The target is a rhodanese-like domain-containing protein from Fodinibius.

Target sequence: MQRISATHLHDRMTSENRPVLINALSEEAFEAKRIPGSINITEHNLECATNVIPDKDQDIVVYCANADCDASPKLAEKLTEMGYNNVWDFEEGLAGWRSEGYRLTGTDVS

Starting nanobody, numbered sequentially along the chain: QVQLVESGGGLVQAEGSLRLSCLVSGDISSEYYMGWYRQAPGKQREFVARISSDGSTRYADSVRGRFTISKDNSKKTLYLQMGSLQPEDTAVYYCRLGGYNVYWGQGTQVTVSS

Nothing here has been measured: all structures and effects on binding are computed predictions.

## Trial 1: position 96

With asparagine in place of Arg96 in CDR3, the nanobody is expected to be a much weaker binder. Arg96 forms a salt bridge with the target's Asp59 and a hydrogen bond with its Asn86, whereas the variant cannot be placed reliably on the target. Asparagine is shorter and uncharged, so losing the charge pair is a likely cause. The starting sequence remains the working design.

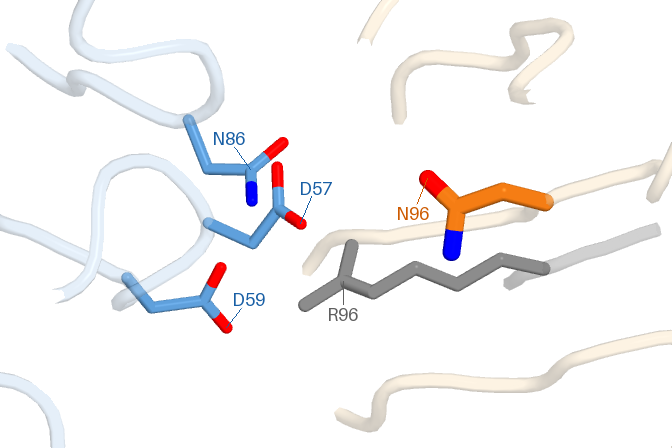
Asparagine in place of Arg96 near target Asp57, Asp59 and Asn86, with the old side chain gray, the new one orange and target residues blue. In every panel, a dashed line is a polar contact in that particular model; the text counts only contacts that most of the models share.

## Trial 2: positions 31 and 56

Lysines in place of Glu31 in CDR1 and Ser56 in CDR2 give what is expected to be a far weaker binder. Glu31 lies against the target's Ile4 and hydrogen-bonds to its Ser5 and His8, while Ser56 bonds to the backbone of target Met1. No dependable binding arrangement emerges for the variant. Lysine cannot accept hydrogen bonds as glutamate does, but either substitution could be responsible, and both are dropped.

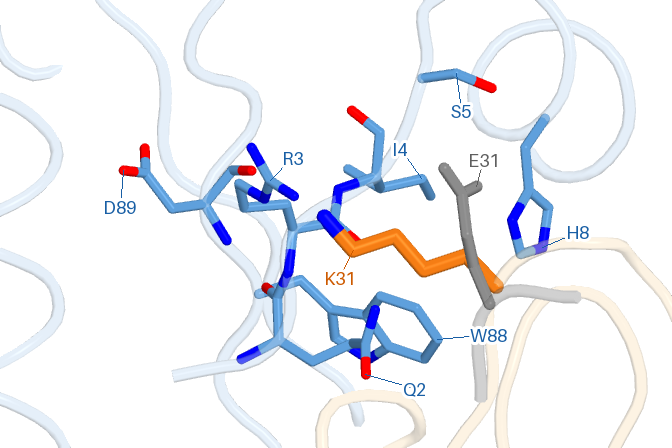
Lysine in place of Glu31, with the variant laid onto the earlier design's pose, near target Ile4, Ser5 and His8.

## Trial 3: position 101

Arginine in place of Asn101 in CDR3 is expected to make a stronger binder. A hydrogen bond to the target's Asn17 gives way to contact with its Ser15, plausibly through arginine's longer reach. Elsewhere, binder Arg58 settles against target Gly83 and Asn85, and binder Arg96 loses its bond to Asn86. Arg101 joins the working design.

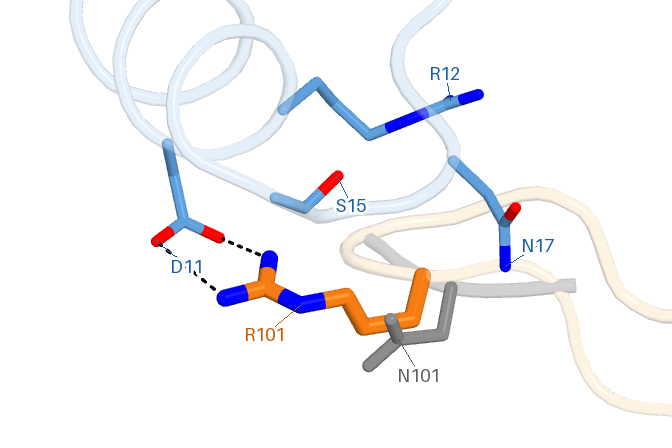
Arginine in place of Asn101, with target Asp11, Arg12, Ser15 and Asn17.

## Trial 4: position 32

A much weaker binder is expected with glutamine in place of Tyr32 in CDR1. The tyrosine only grazes the target's Gln2 and Trp88, yet without it the complex has no well-defined arrangement. Such light contacts do not explain the loss; the ring may help shape the binder's own loop. Tyr32 stays.

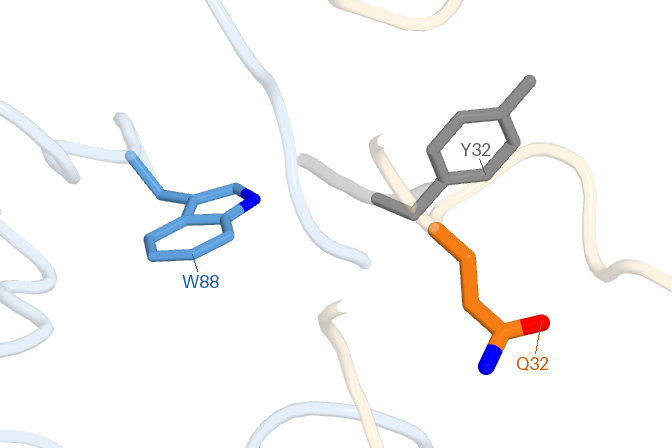
Glutamine in place of Tyr32, near target Trp88.

## Trial 5: position 98

With serine in place of Gly98 in CDR3, the design is expected to be a much stronger binder. Glycine only brushes the target's Trp88, while serine hydrogen-bonds to its Arg12 and Asp59. The backbone of binder Val102 also gains a bond to target Asn17. A small hydroxyl can both donate and accept hydrogen bonds, which probably suits a spot between oppositely charged residues. Ser98 is carried forward.

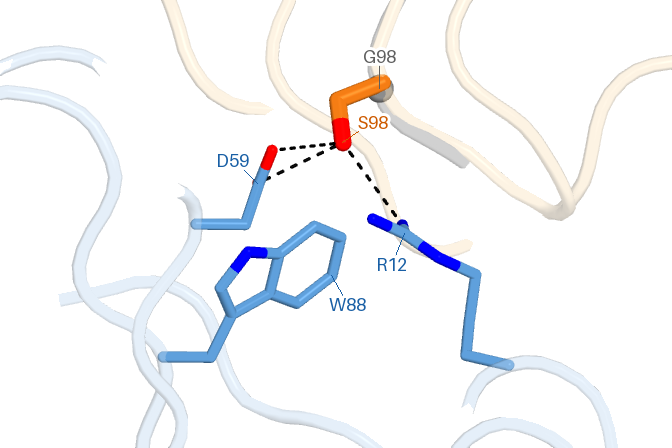
Serine in place of Gly98, with target Arg12, Asp59 and Trp88.

## Trial 6: positions 100 and 101

Histidine in place of Tyr100 and isoleucine in place of Arg101, both in CDR3, are expected to yield a weaker binder. In the current working design, Arg101 forms a salt bridge with the target's Asp11 as well as touching its Ser15. Isoleucine cannot pair with a charge and only skims target Arg12, Ser15 and Asn17. Histidine, like the tyrosine, sits loosely by target His8, Asp11 and Arg12. The missing salt bridge is a plausible cause, though the substitutions are not separated. Neither is kept.

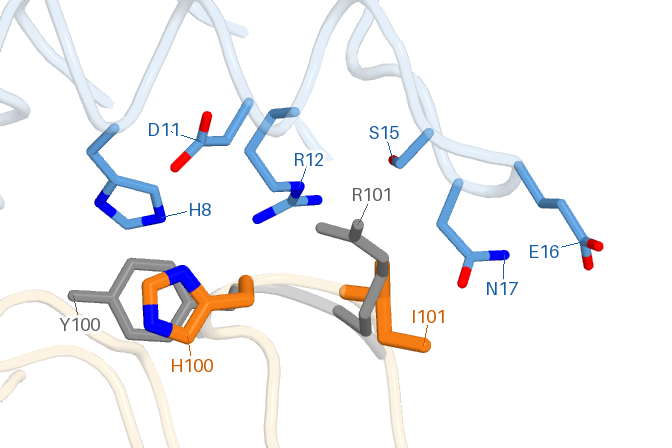
Histidine in place of Tyr100 and isoleucine in place of Arg101, with target His8, Asp11, Arg12, Ser15 and Asn17.

## Trial 7: positions 101 and 102

This CDR3 variant, with glutamine in place of Arg101 and alanine in place of Val102, is expected to be a far weaker binder. Glutamine hydrogen-bonds to the target's Ser15 and the backbone of its Asp11, but the salt bridge is gone. Alanine preserves valine's contacts with target Asn17. Farther off, binder Glu31 shifts from target Ile4 and His8 toward Gln2 and Arg3. Neutral hydrogen bonds may be a poor exchange for the charge pair, although alanine could share the blame. The working design is unchanged.

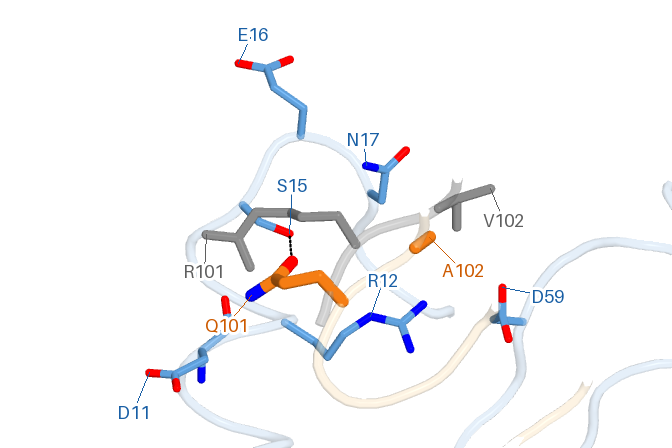
Glutamine in place of Arg101 and alanine in place of Val102, with target Asp11, Ser15 and Asn17.

## Trial 8: position 98

Tryptophan in place of Ser98 is expected to produce a much weaker binder. Serine bonds to the target's Arg12 and Asp59, whereas the tryptophan variant finds no convincing fit. A space that accommodates glycine or serine probably has no room for an indole ring. Ser98 is retained.

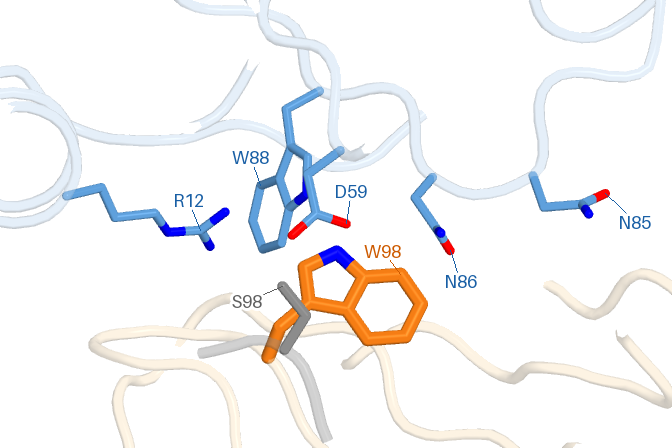
Tryptophan in place of Ser98, near target Arg12, Asp59 and Trp88.

## Trial 9: position 100

The design with aspartate in place of Tyr100 is expected to be a far weaker binder. Tyrosine lightly touches the target's His8, Asp11 and Arg12, and aspartate rests against His8. In CDR1, Glu31 loses its contact with target Ile4 and its bond to the Ser5 backbone, and Tyr33 loses a bond to the Gln2 backbone. A negative charge near target Asp11 may be unwelcome and unsettle the wider interface. Tyr100 stays.

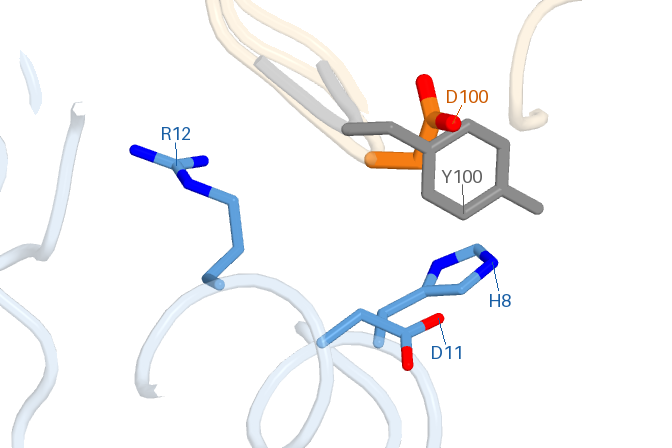
Aspartate in place of Tyr100, with target His8, Asp11 and Arg12.

## Trial 10: positions 99 and 102

With glutamine in place of Gly99 and isoleucine in place of Val102, the nanobody is expected to be about as strong a binder as the working design. Position 99 keeps its backbone hydrogen bonds to the target's His8 and Arg12. Position 102 still lies against target Asn17 and bonds to it through the backbone. Reliance on main-chain atoms probably explains why these CDR3 positions accept the new side chains. Neither substitution is adopted.

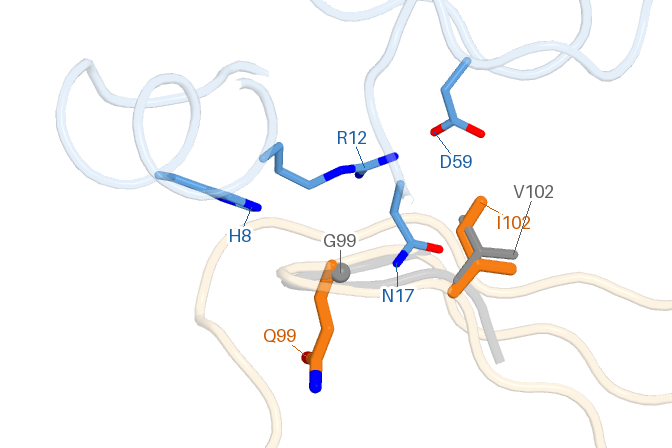
Glutamine in place of Gly99 and isoleucine in place of Val102, with target His8, Arg12 and Asn17.

## Trial 11: positions 58 and 101

A far weaker binder is expected from tyrosine in place of Arg58 in CDR2 together with lysine in place of Arg101. Arg58 lies along the target's Thr80 and Asn85, bonding to the backbone of the former and also to the latter; tyrosine makes only glancing contact with Asn85. Lysine keeps a positive charge but loses the salt bridge to target Asp11 and merely brushes Asn17. Arginine's broad guanidinium group may matter at both sites, but their shares cannot be separated. Both arginines remain.

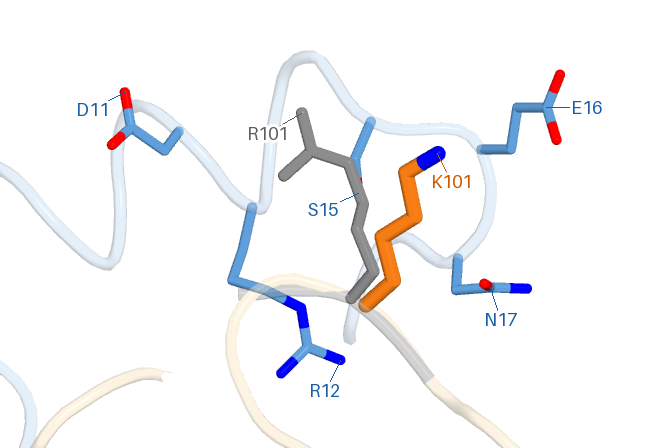
Lysine in place of Arg101, with target Asp11, Ser15 and Asn17.

## Trial 12: position 101

Proline in place of Arg101 is expected to leave a much weaker binder. It makes no lasting contact with the target, giving up both Asp11 and Ser15. Binder Arg96 also loses its salt bridge to target Asp59, and Ser98 its bonds to Arg12 and Asp59. Besides removing a charge, proline's constrained backbone probably distorts CDR3. The substitution is discarded.

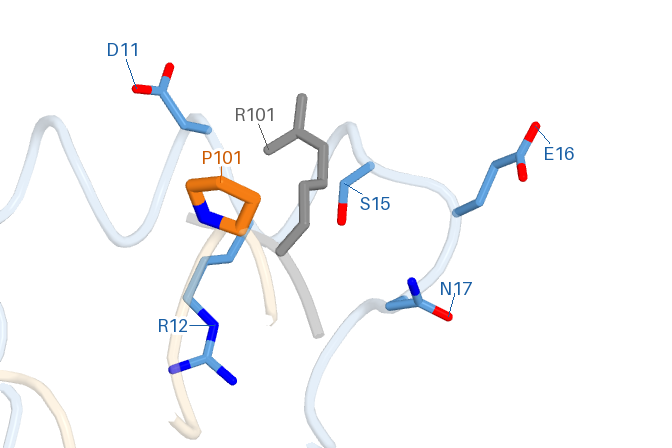
Proline in place of Arg101, near target Asp11, Arg12 and Ser15.

## Trial 13: positions 52 and 54

With aspartate in place of Ser52 and tyrosine in place of Asp54, both in CDR2, the design is expected to be a stronger binder. Position 52 rests against the target's Gln2 before and after. Asp54 only skims target Met1 and Gln2, whereas tyrosine lies against both and hydrogen-bonds to Arg3. The backbone of binder Tyr32 also gains a bond to Gln2. A ring tipped with a hydroxyl seems well suited to covering the start of the target chain, though neither substitution is tested alone. Both enter the working design.

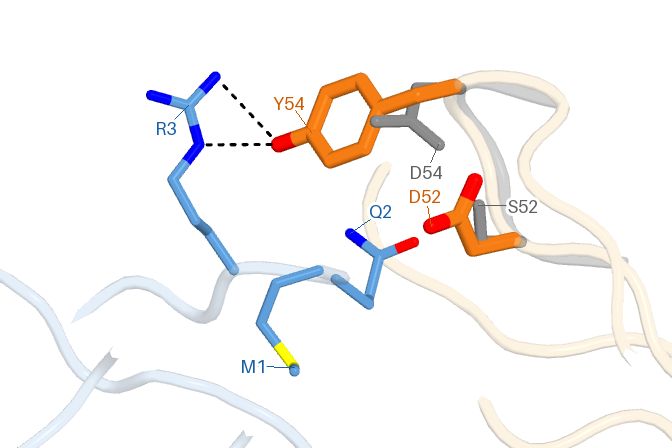
Aspartate in place of Ser52 and tyrosine in place of Asp54, with target Met1, Gln2 and Arg3.

## Trial 14: positions 54 and 98

Tryptophan in place of Tyr54 and threonine in place of Ser98 are expected to make a far weaker binder. Tryptophan gives up tyrosine's contacts with the target's Met1 and Arg3 and only grazes Gln2. Threonine keeps the bond to target Asp59 and presses against Asp59 and Trp88, but loses Arg12. Backbone bonds from binder Gly99 to Arg12 and from Val102 to Asn17 also disappear. The extra methyl group may crowd CDR3, though the tryptophan could matter as much. Both are dropped.

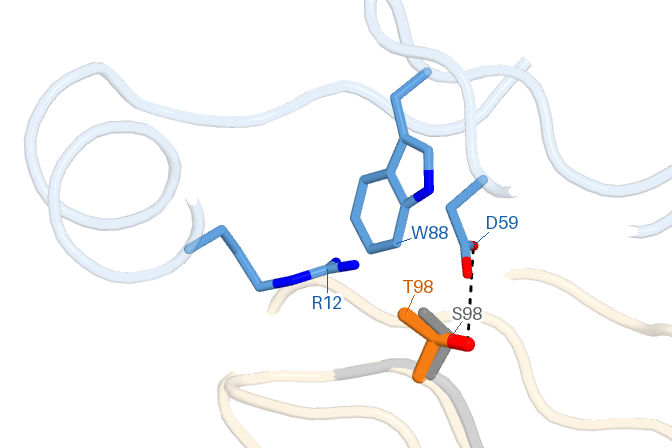
Threonine in place of Ser98, with target Arg12, Asp59 and Trp88.

## Trial 15: position 32

With glutamate in place of Tyr32, a much weaker binder is expected. The backbone bond to the target's Gln2 fades to a light touch, and neighboring CDR1 residues pick up new contacts. Framework Tyr37 loses its bond to target Asp57, and binder Val102 its bond to Asn17. As with glutamine, a flexible polar side chain seems unable to support the loop as the ring does. Tyr32 is kept.

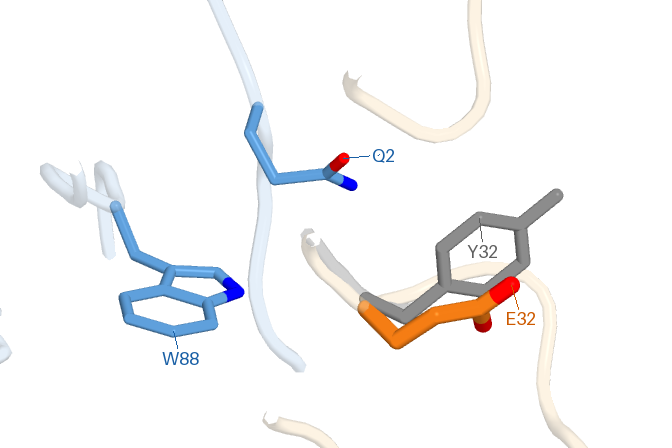
Glutamate in place of Tyr32, with target Gln2 and Trp88.

## Trial 16: positions 33 and 52

Isoleucine in place of Tyr33 in CDR1, with asparagine in place of Asp52, is expected to give neither a stronger nor a weaker binder. Isoleucine maintains tyrosine's contacts with the target's Gln2, Asn86 and Trp88, but loses Val87 and the hydrogen bond to its backbone. Asparagine rests against Gln2 as aspartate does. This suggests that bulk matters more than the hydroxyl at 33, and that charge is dispensable at 52. The working design stays as it is.

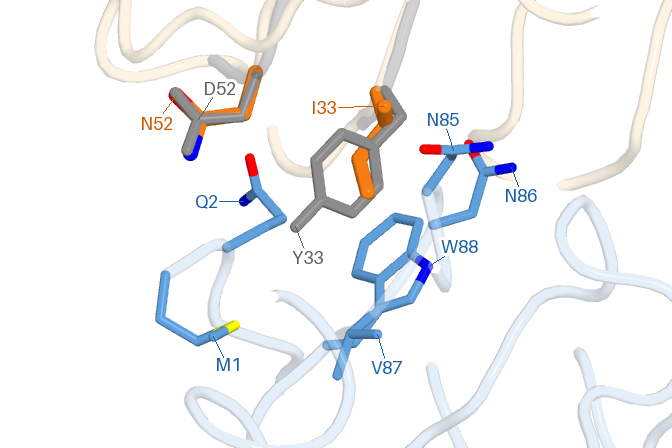
Isoleucine in place of Tyr33 and asparagine in place of Asp52, with target Gln2, Asn86, Val87 and Trp88.

## Trial 17: position 33

The nanobody with alanine in place of Tyr33 is expected to be a far weaker binder. Of tyrosine's target partners Gln2, Asn86, Val87 and Trp88, alanine reaches only Trp88. Binder Ser98 loses its bond to target Asp59, and binder Arg96 comes close to the like-charged target Arg12. A methyl group apparently leaves empty a space that tyrosine or isoleucine can fill. Tyr33 remains.

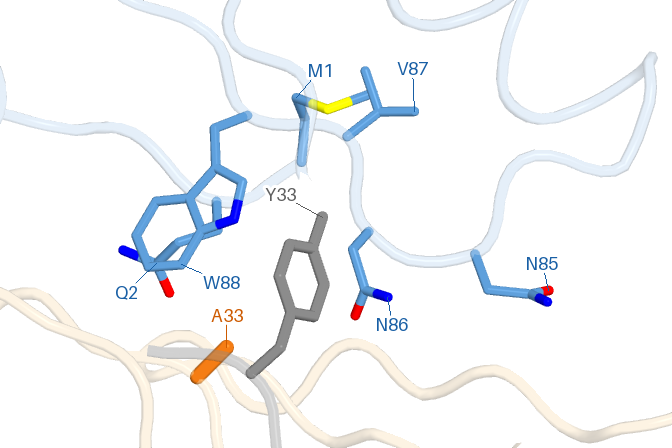
Alanine in place of Tyr33, with target Gln2, Asn86, Val87 and Trp88.

## Trial 18: position 29

Isoleucine in place of Ser29 in CDR1 is expected to give a weaker binder. Serine only brushes the target's His8, and isoleucine has no persistent target contact. Binder Tyr100 gains contact with target His8 and Asp11, while Tyr37 loses its bond to Asp57. These changes offer no clear explanation. Ser29 stays.

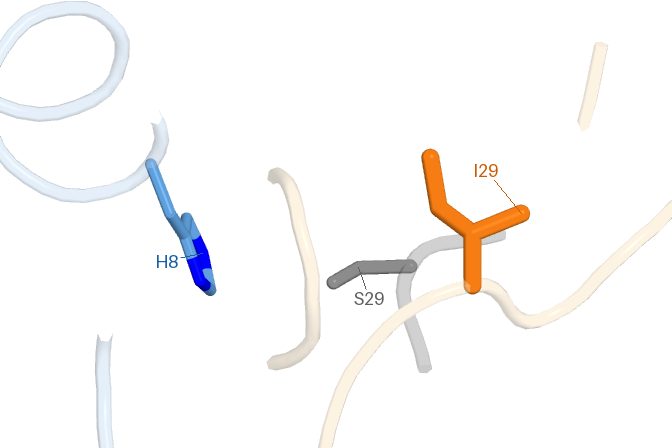
Isoleucine in place of Ser29, near target His8.

## Trial 19: position 32

With phenylalanine in place of Tyr32, the design is expected to be a binder of about the same strength. The backbone bond to the target's Gln2 persists. Set beside the glutamine and glutamate variants, this suggests that the ring matters and its hydroxyl does not. The substitution is not adopted.

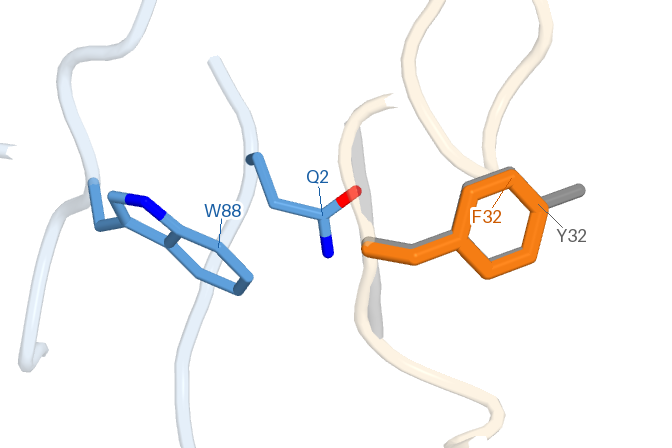
Phenylalanine in place of Tyr32, with target Gln2 and Trp88.

## The overall design

The best design is the one from trial 13, carrying Asp52, Tyr54, Ser98 and Arg101. It is expected to be a much stronger binder than the starting nanobody, and its interface is modelled with confidence.

Final sequence: QVQLVESGGGLVQAEGSLRLSCLVSGDISSEYYMGWYRQAPGKQREFVARIDSYGSTRYADSVRGRFTISKDNSKKTLYLQMGSLQPEDTAVYYCRLSGYRVYWGQGTQVTVSS

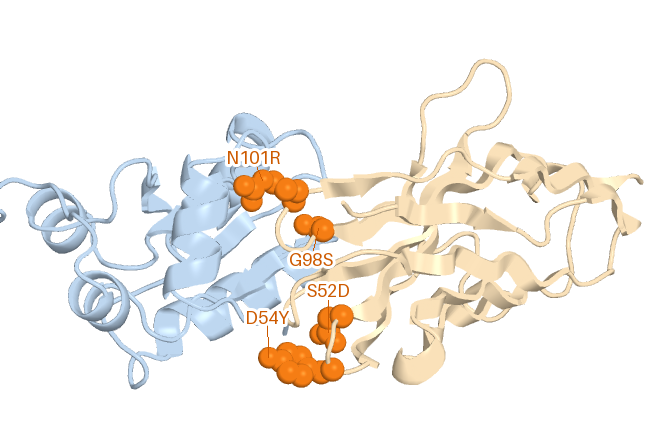
The whole final complex, with the target pale blue, the binder pale orange and side chains that differ from the start as orange spheres.

## What the target wants

In CDR3, the predictions favor arginine at 96 facing target Asp59, serine at 98 linking target Arg12 and Asp59, and arginine at 101 reaching target Asp11 and Ser15. Positions 99 and 102 bond through their backbones and allow some variety.

In CDR1, they favor an aromatic ring at 32 and a bulky side chain at 33 against target Gln2, Asn86 and Trp88. On evidence from paired substitutions only, they also favor Glu31 by target Ser5 and His8, Tyr54 over target Met1 to Arg3, and Arg58 by target Thr80 and Asn85. Binder Tyr37, Phe47, Arg50 and Ser53 contact the target too, but are never varied.

The predictions disfavor asparagine at 96, a large side chain at 98, aspartate at 100, proline at 101, glutamine or glutamate at 32, alanine at 33 and isoleucine at 29. Even a residue that hardly meets the target can be costly to replace.